# Designing a minibinder against a HEPN domain-containing protein

Target sequence: MRPLRNFEEFIKEGIVKKQRADPSRAASLIEEAEKRKAFLKKIHDKIGVNNENANYFVEAAYDVFMELIRAKLFMSGFNISGLSAHEAEISYLRKLDFSESEVRFANDLRYFRNGIKYYGKGLDAEFANKALDFLDVTYPKLKKILKINPKKIE

Starting binder: MTEEERDEKMRKLMVKLFKKGVEKFPKDEQEVLLPFIDVMFGKYSDEEILNYMVEEAKKNYSEKQLKFFIEQAAIMLEISEEEVKERLK

Backbone model:
């Protein structure tokens, strides 16, 4: 797989554009992410993770995670569109002081999530548990970032 | 394990899963999906991937295969079907 590009490269290409911050839309995305994460935990507690449902948990973990990233982008005044828009969204993690290991794993989740419709039941419970652990570790970090300094991140 | 070894392990897993999943499709749809294996999990940019796949589609696909290609390329590249159609023109 190709190396993940830096956020600045997407700005040069016009994929990322500066716009007016939209805290109202960011707040809506945060509320939605909270609801989705609560539902995800409820399902996880009720039925557990296995090979039959691994795809669902991978997709849900990624979608919750990315919703908070998009909330931060709206709060910071970035518009992202076009081919590679979601790669650009992942690259923004470097601006939020995520480790390269975390950035690489988030990018792996993007590839796995996009391929889920082709794989059938190809992902296993072990990978799904890694995705859930990633969400559990990163979610409080993102909430802190969104609460403390939404407009001061460059 | 080095980051390069980790990336290669993840790439091999994705290729394996994709290839296994493709076997469940009708043969005419497999012809559309198999080229994705060659480029989606390599070192190519999304622009390079879309260019390669569009050129393949223009040369080889029936109208039914083109419709399937548009749908699958949109999914894999995370763009609209309209953006794929634009590139086929």
């Amino acid at each position: 797989m190709r190396p993940l590009r830096n956020f600045e490269e997407f700005i040069k290409e016009g994929i990322v554009k500066k716009q007016r911050a939209d805290p109202s839309r960011a707040a809506s995305l945060i509320e939605e992410a909270e609801k989705r994460k609560a539902f995800l935990k409820k399902i996880h507690d009720k039925i557990g993770v296995n090979n039959e449902n691994a795809n669902y948990f991978v997709e849900a973990a990624y979608d919750v995670f990315m919703e908070l990233i998009r909330a931060k982008l709206f709060m910071s005044g970035f518009n992202i569109s076009g081919l590679s828009a979601h790669e650009a969204e992942i690259s923004y993690l470097r601006k939020l002081d995520f480790s390269e290991s975390e950035v690489r794993f988030a990018n792996d989740l993007r590839y796995f999530r996009n391929g889920i419709k082709y794989y059938g039941k190809g992902l296993d419970a072990e990978f799904a548990n890694k995705a859930l652990d990633f969400l559990d570790v990163t979610y409080p970090k993102l909430k802190k970032i969104l609460k403390i300094n939404p407009k001061k991140i460059e | 394990m080095t980051e390069e070894e980790r990336d290669e392990k993840m790439r091999k897993l994705m290729v394996k899963l994709f290839k296994k999943g493709v076997e469940k499709f009708p043969k005419d749809e497999q012809e559309v999906l198999l080229p994705f294996i060659d480029v989606m999990f390599g070192k190519y940019s999304d622009e390079e991937i879309l260019n390669y796949m569009v050129e393949e589609a223009k040369k080889n696909y029936s109208e039914k295969q083109l419709k399937f290609f548009i749908e699958q390329a949109a999914i894999m590249l995370e763009i609209s079907e309209e953006e794929v159609k634009e590139r086929l023109k």

All structures and binding effects here were computed, not observed in experiments.

## Design 1: L17F + F41H

The L17F + F41H changes were predicted to spare affinity. Binder L17 in helix 1 had rested against target Y119, G122 and L123; in a shifted pose, F17 met target F112, E126 and F127 instead. In helix 2, H41 lost the backbone hydrogen bond to target M1 and only grazed target D108. Gains and losses may have cancelled, and the starting binder remained the baseline.

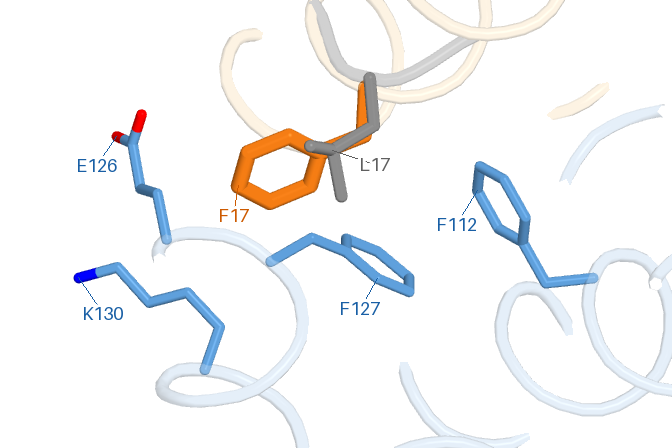
L17F near target F112, E126, F127 and K130, with the old binder overlaid on the new pose, the old side chain gray, the new one orange and target residues blue. The close-ups each come from a single predicted structure, whose polar contacts are dashed; the text follows the consensus of the predictions, so the two can differ.

## Design 2: M14Y

The M14Y change seemed to do nothing for predicted binding. Binder M14 in helix 1 had packed against target M1, D108, Y111 and F112. As the pose moved, tyrosine kept target D108 and F112 and exchanged the others for F127. This aromatic patch apparently accepted another large, mostly nonpolar side chain. The baseline stood.

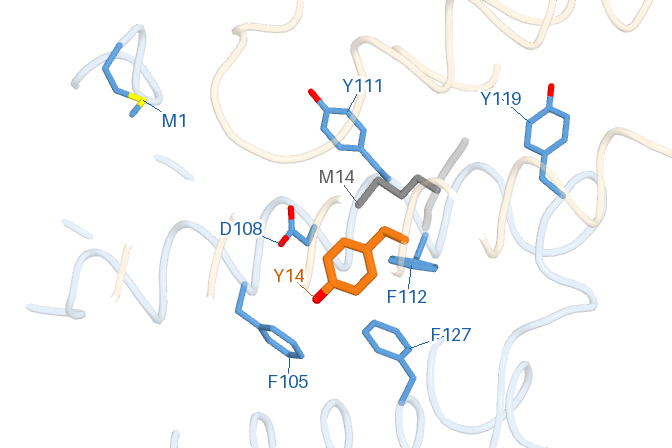
M14Y with target residues including D108, Y111, F112 and F127.

## Design 3: D46W

The binder was changed by D46W, with no net effect on modelled binding. Binder D46 in helix 3 had formed a salt bridge with target R2, hydrogen-bonded to S84 and touched L83, but also sat near the target's negative E87. Tryptophan merely brushed target R2 in an altered pose. Relief of repulsion may have offset the lost polar bonds. The change was not kept.

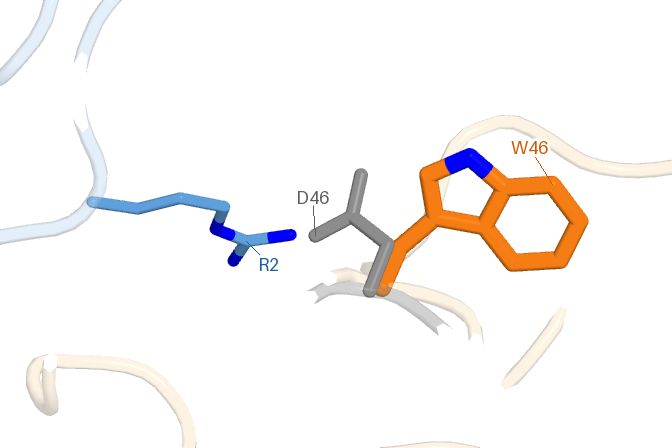
D46W beside target R2, with the old binder overlaid on the new pose.

## Design 4: M14Q + S45K

The predicted consequence of M14Q + S45K was weakened binding. Binder Q14 still reached target M1 and F112 but lost D108 and Y111. In a binder loop, S45 had hardly touched target R2, and K45 found no stable partner. A polar amide against an aromatic surface is the likelier culprit, though the lysine may have contributed. Both changes were dropped.

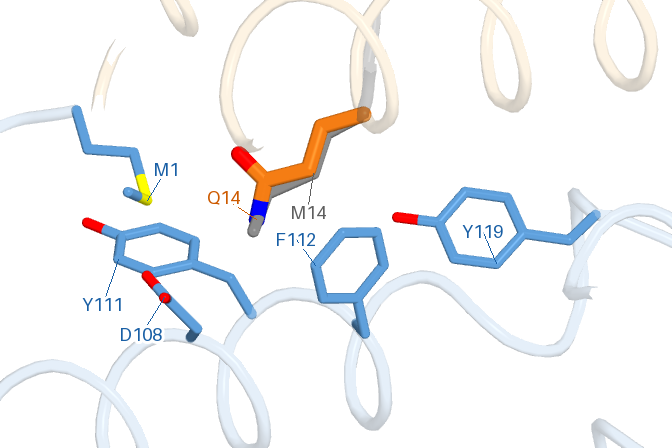
M14Q with target M1, D108, Y111, F112 and Y119.

## Design 5: Q72E

The Q72E variant was expected to bind about as strongly as the baseline. In binder helix 4, glutamate preserved glutamine's packing and hydrogen bond with target Y118 and added a salt bridge to target K117. Exposed salt bridges often gain little because both charges must shed water, which may explain the tie. The baseline was unchanged.

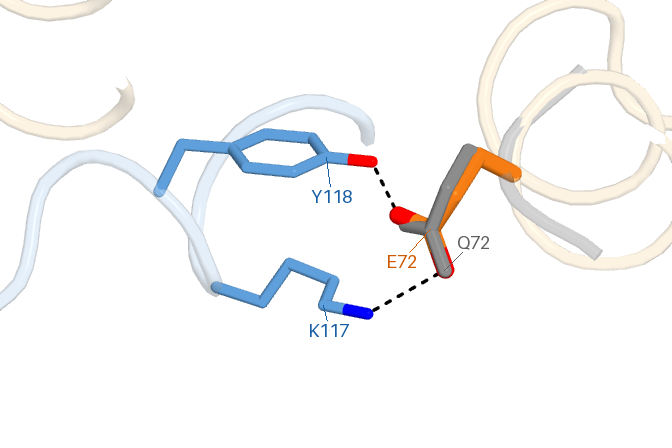
Q72E with target K117 and Y118.

## Design 6: L77I + E78N

With L77I + E78N, the modelled complex seemed more loosely bound. Binder L77 in helix 4 had only skimmed target L83, whereas E78 in the following loop had packed against target H86, hydrogen-bonded to N114 and paired with R110. The shorter, neutral asparagine cannot form that salt bridge, and beta-branched isoleucine may suit the helix less well. No reliable pose emerged, so both explanations are tentative. Neither change was retained.

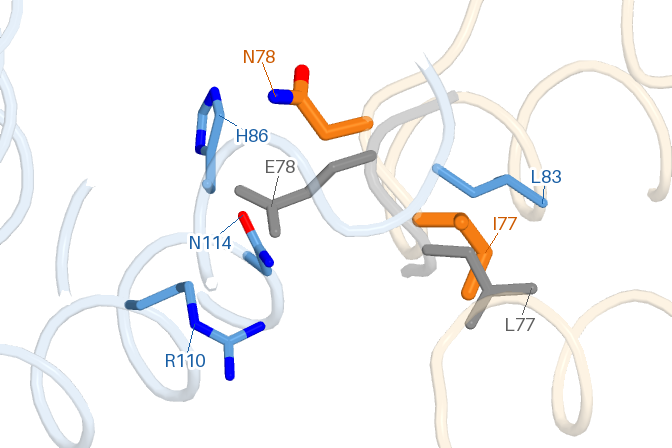
L77I + E78N with target L83, H86, R110 and N114.

## Design 7: I49L + M76E

The I49L + M76E changes severely compromised predicted affinity. Binder I49 in helix 3 had made only glancing contact with target R2, while M76 in helix 4 had lain against target Y118. Putting a charge into that nonpolar contact looks more disruptive than swapping isoleucine for leucine. However, the changes came together and the new pose was too uncertain to read. The pair was discarded.

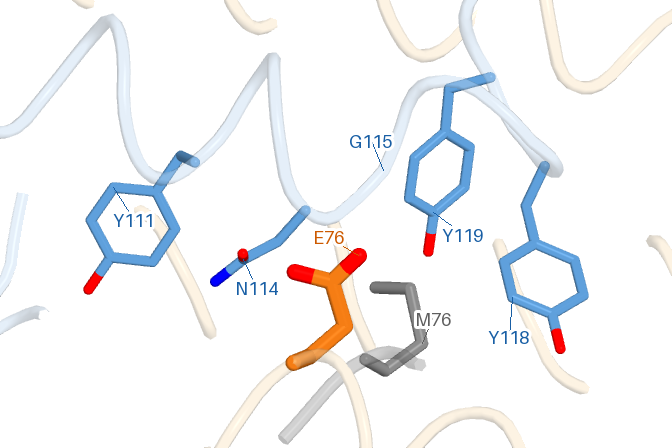
M76E with target Y111, N114, G115, Y118 and Y119.

## Design 8: Q72A + I75N

The Q72A + I75N changes seemed to help predicted binding. In binder helix 4, A72 gave up the hydrogen bond to target Y118 but still packed against it. Binder I75 had been at the fringe of target N114, K117 and Y118, and N75 now sat against Y118. Meanwhile, binder M10, L17 and F18 gained contacts with target F105, F127 and F112, respectively, although some other helix 1 contacts disappeared.

Smaller side chains may have let the binder settle more closely, but neither change can be credited alone. This became the baseline.

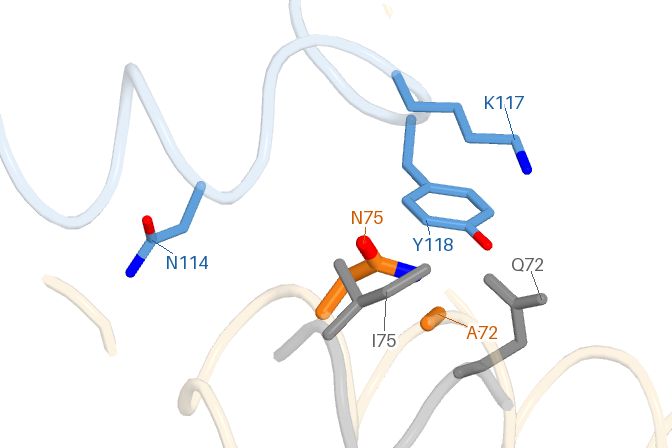
Q72A + I75N with target N114, K117 and Y118.

## Design 9: E3H + F18V

The binder was changed by E3H + F18V, and computed binding stayed about level. In helix 1, H3 lost glutamate's salt bridge with target R104 and its hydrogen bonding to target S101. V18 still packed against target F112 and Y119, as phenylalanine had, although binder L33 and I37 lost hold of that tyrosine. A smaller hydrophobic residue was apparently adequate here. The baseline was kept.

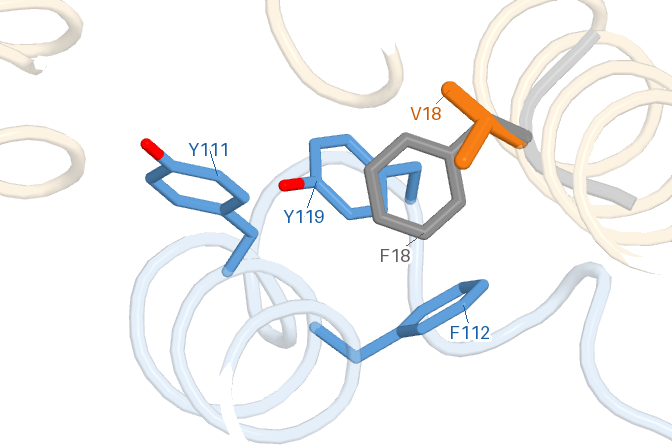
F18V with target Y111, F112 and Y119.

## Design 10: K43D

The predicted consequence of K43D was strengthened binding. Binder K43, in the loop after helix 2, had leaned against target R2, putting positive residues together. Aspartate instead hydrogen-bonded to the backbone of target M1 and R2. A short, negative side chain plausibly suits this positively charged end of the target. K43D joined Q72A + I75N in the baseline.

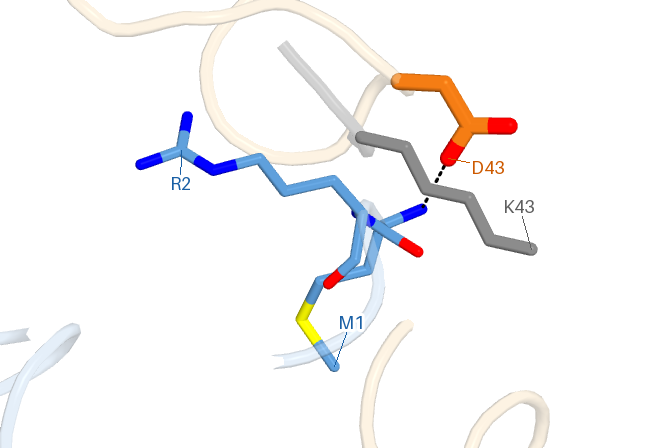
K43D with target M1 and R2, with the old binder overlaid on the new pose.

## Design 11: R6Y + D43K

The R6Y + D43K variant was expected to bind less strongly than the baseline. Binder R6 in helix 1 had touched target R104 and formed a salt bridge with target D108; tyrosine lay against target S101 instead. The restored lysine lost aspartate's backbone hydrogen bonds and barely reached target M1 and P3. This fits a preference for aspartate at binder position 43, though the missing salt bridge could also matter. Both changes were dropped.

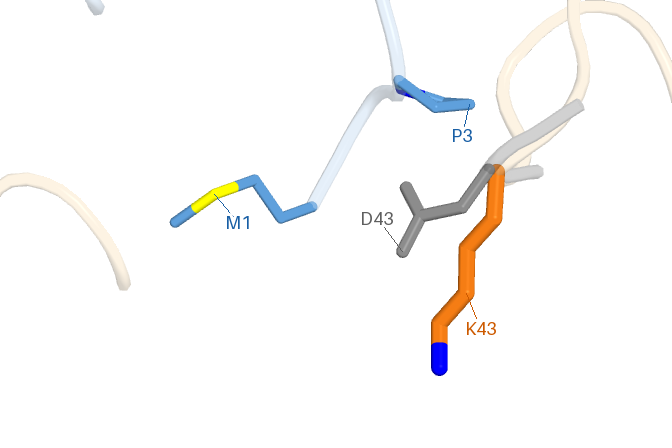
D43K with target M1 and P3, with the old binder overlaid on the new pose.

## Design 12: F18N

With F18N, the modelled complex seemed much more loosely bound. Binder N18 still touched target F112 and Y119, so the contacts alone do not explain the drop. Since valine had been tolerated, polarity is a likelier cause than size: an amide tucked against aromatic rings loses water without gaining good hydrogen-bond partners. Phenylalanine stayed.

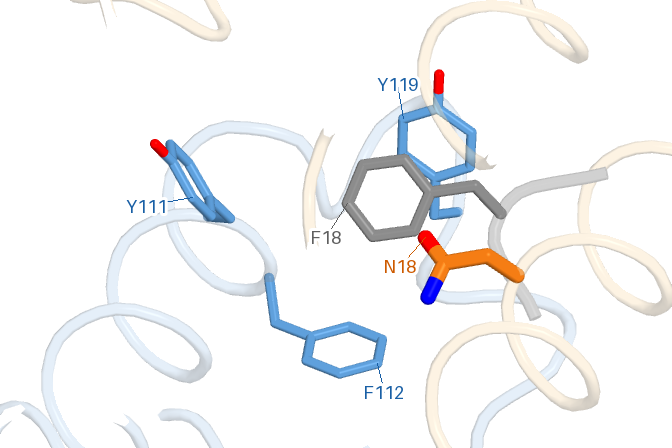
F18N with target Y111, F112 and Y119.

## Design 13: M14N + N75Y

The M14N + N75Y changes compromised predicted affinity. Binder N14 hydrogen-bonded to target D108 and kept F112, but lost methionine's contact with target M1. Binder Y75 extended beyond target Y118 to N114 and K117. The result echoed Design 4 and suggests that position 14 prefers nonpolar bulk to an amide, although neither amide was tested alone and tyrosine may have crowded helix 4. The baseline held.

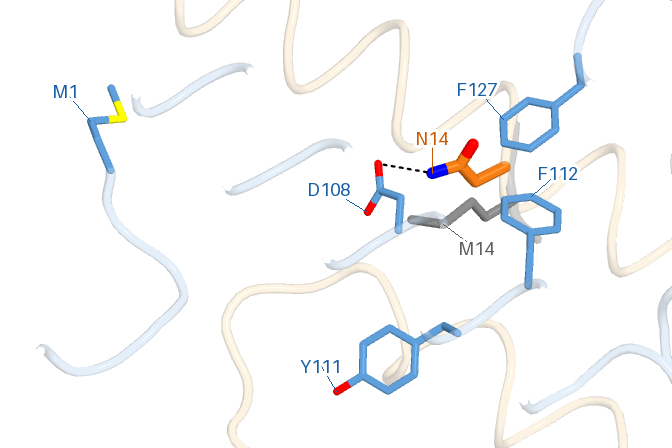
M14N with target M1, D108, Y111, F112 and F127.

## Design 14: F41I

The F41I change seemed to hurt predicted binding. Binder F41 had packed against target M1 and Y111 and shared a backbone hydrogen bond with M1. Isoleucine made no lasting target contact. Hydrophobicity alone was apparently insufficient, and a flat ring may fit better. That would agree with histidine being tolerated in Design 1, albeit alongside another change and in a different pose. F41 was retained.

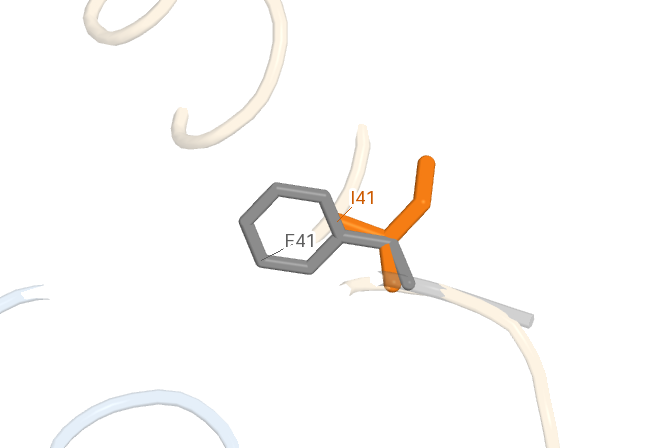
F41I, with the old binder overlaid on the new pose and no target residue near enough to draw.

## Design 15: L17I

The binder was changed by L17I, and enhanced binding was predicted. Isoleucine kept leucine's contacts with target F112 and F127 and exchanged G122 for L123. Binder D7, F41 and E47 also gained contacts with target R104, F112 and L83, respectively. Because the larger phenylalanine had brought no gain in Design 1, where it accompanied F41H, shape may matter more than bulk here. L17I was carried forward.

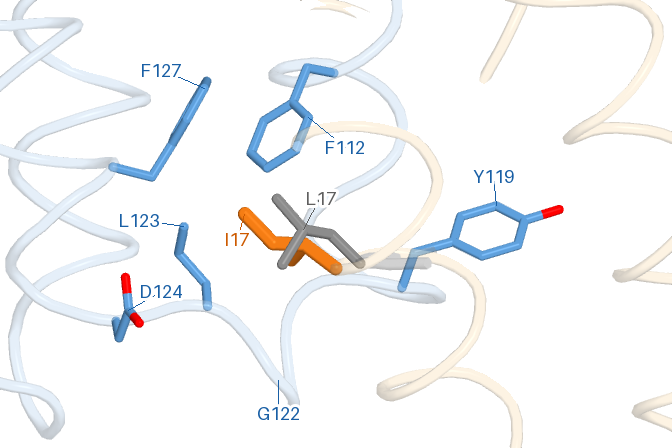
L17I with target residues including F112, G122, L123 and F127.

## What the predictions favor for this target

The best design carried L17I + K43D + Q72A + I75N. It was predicted to bind far better than the starting binder, with a confidently modelled interface.

Final binder: MTEEERDEKMRKLMVKIFKKGVEKFPKDEQEVLLPFIDVMFGDYSDEEILNYMVEEAKKNYSEKQLKFFIEAAANMLEISEEEVKERLK

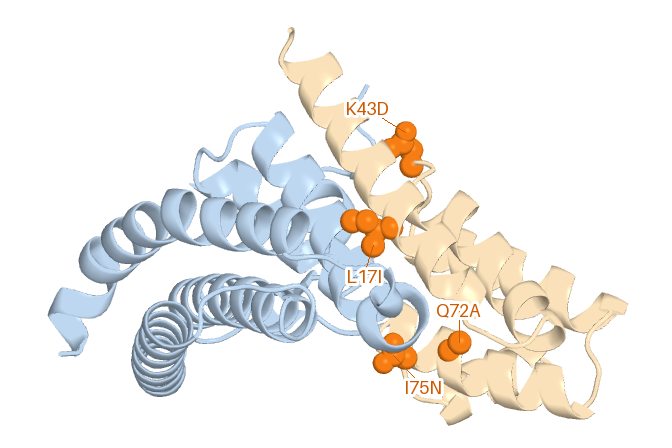
The final complex, with the target pale blue, the binder pale orange and the changed side chains as orange spheres.

The predictions favored nonpolar coverage of the target's aromatic surface. Binder M10, L13, M14, I17 and F18 covered the patch formed by target F105, F112 and F127. They supported methionine or tyrosine at position 14, isoleucine at 17, and phenylalanine or valine at 18. Phenylalanine at binder position 41, against target Y111 and F112, fared better than isoleucine.

Target Y118 and Y119 formed another anchor, contacted by binder residues including L33, A72, N75 and M76. The small A72 and N75 were favored as a pair. At the edges, aspartate was preferred at binder position 43, although its hydrogen bonds were not evident in the final model. Binder E78, which hydrogen-bonded to target N114, looked worth keeping.

Above all, the predictions argued against a polar residue at binder position 18. With less certainty, because those changes came in pairs, they also disfavored amides at 14, a charge at 76 and asparagine at 78. An extra salt bridge or a larger ring did not by itself improve predicted binding.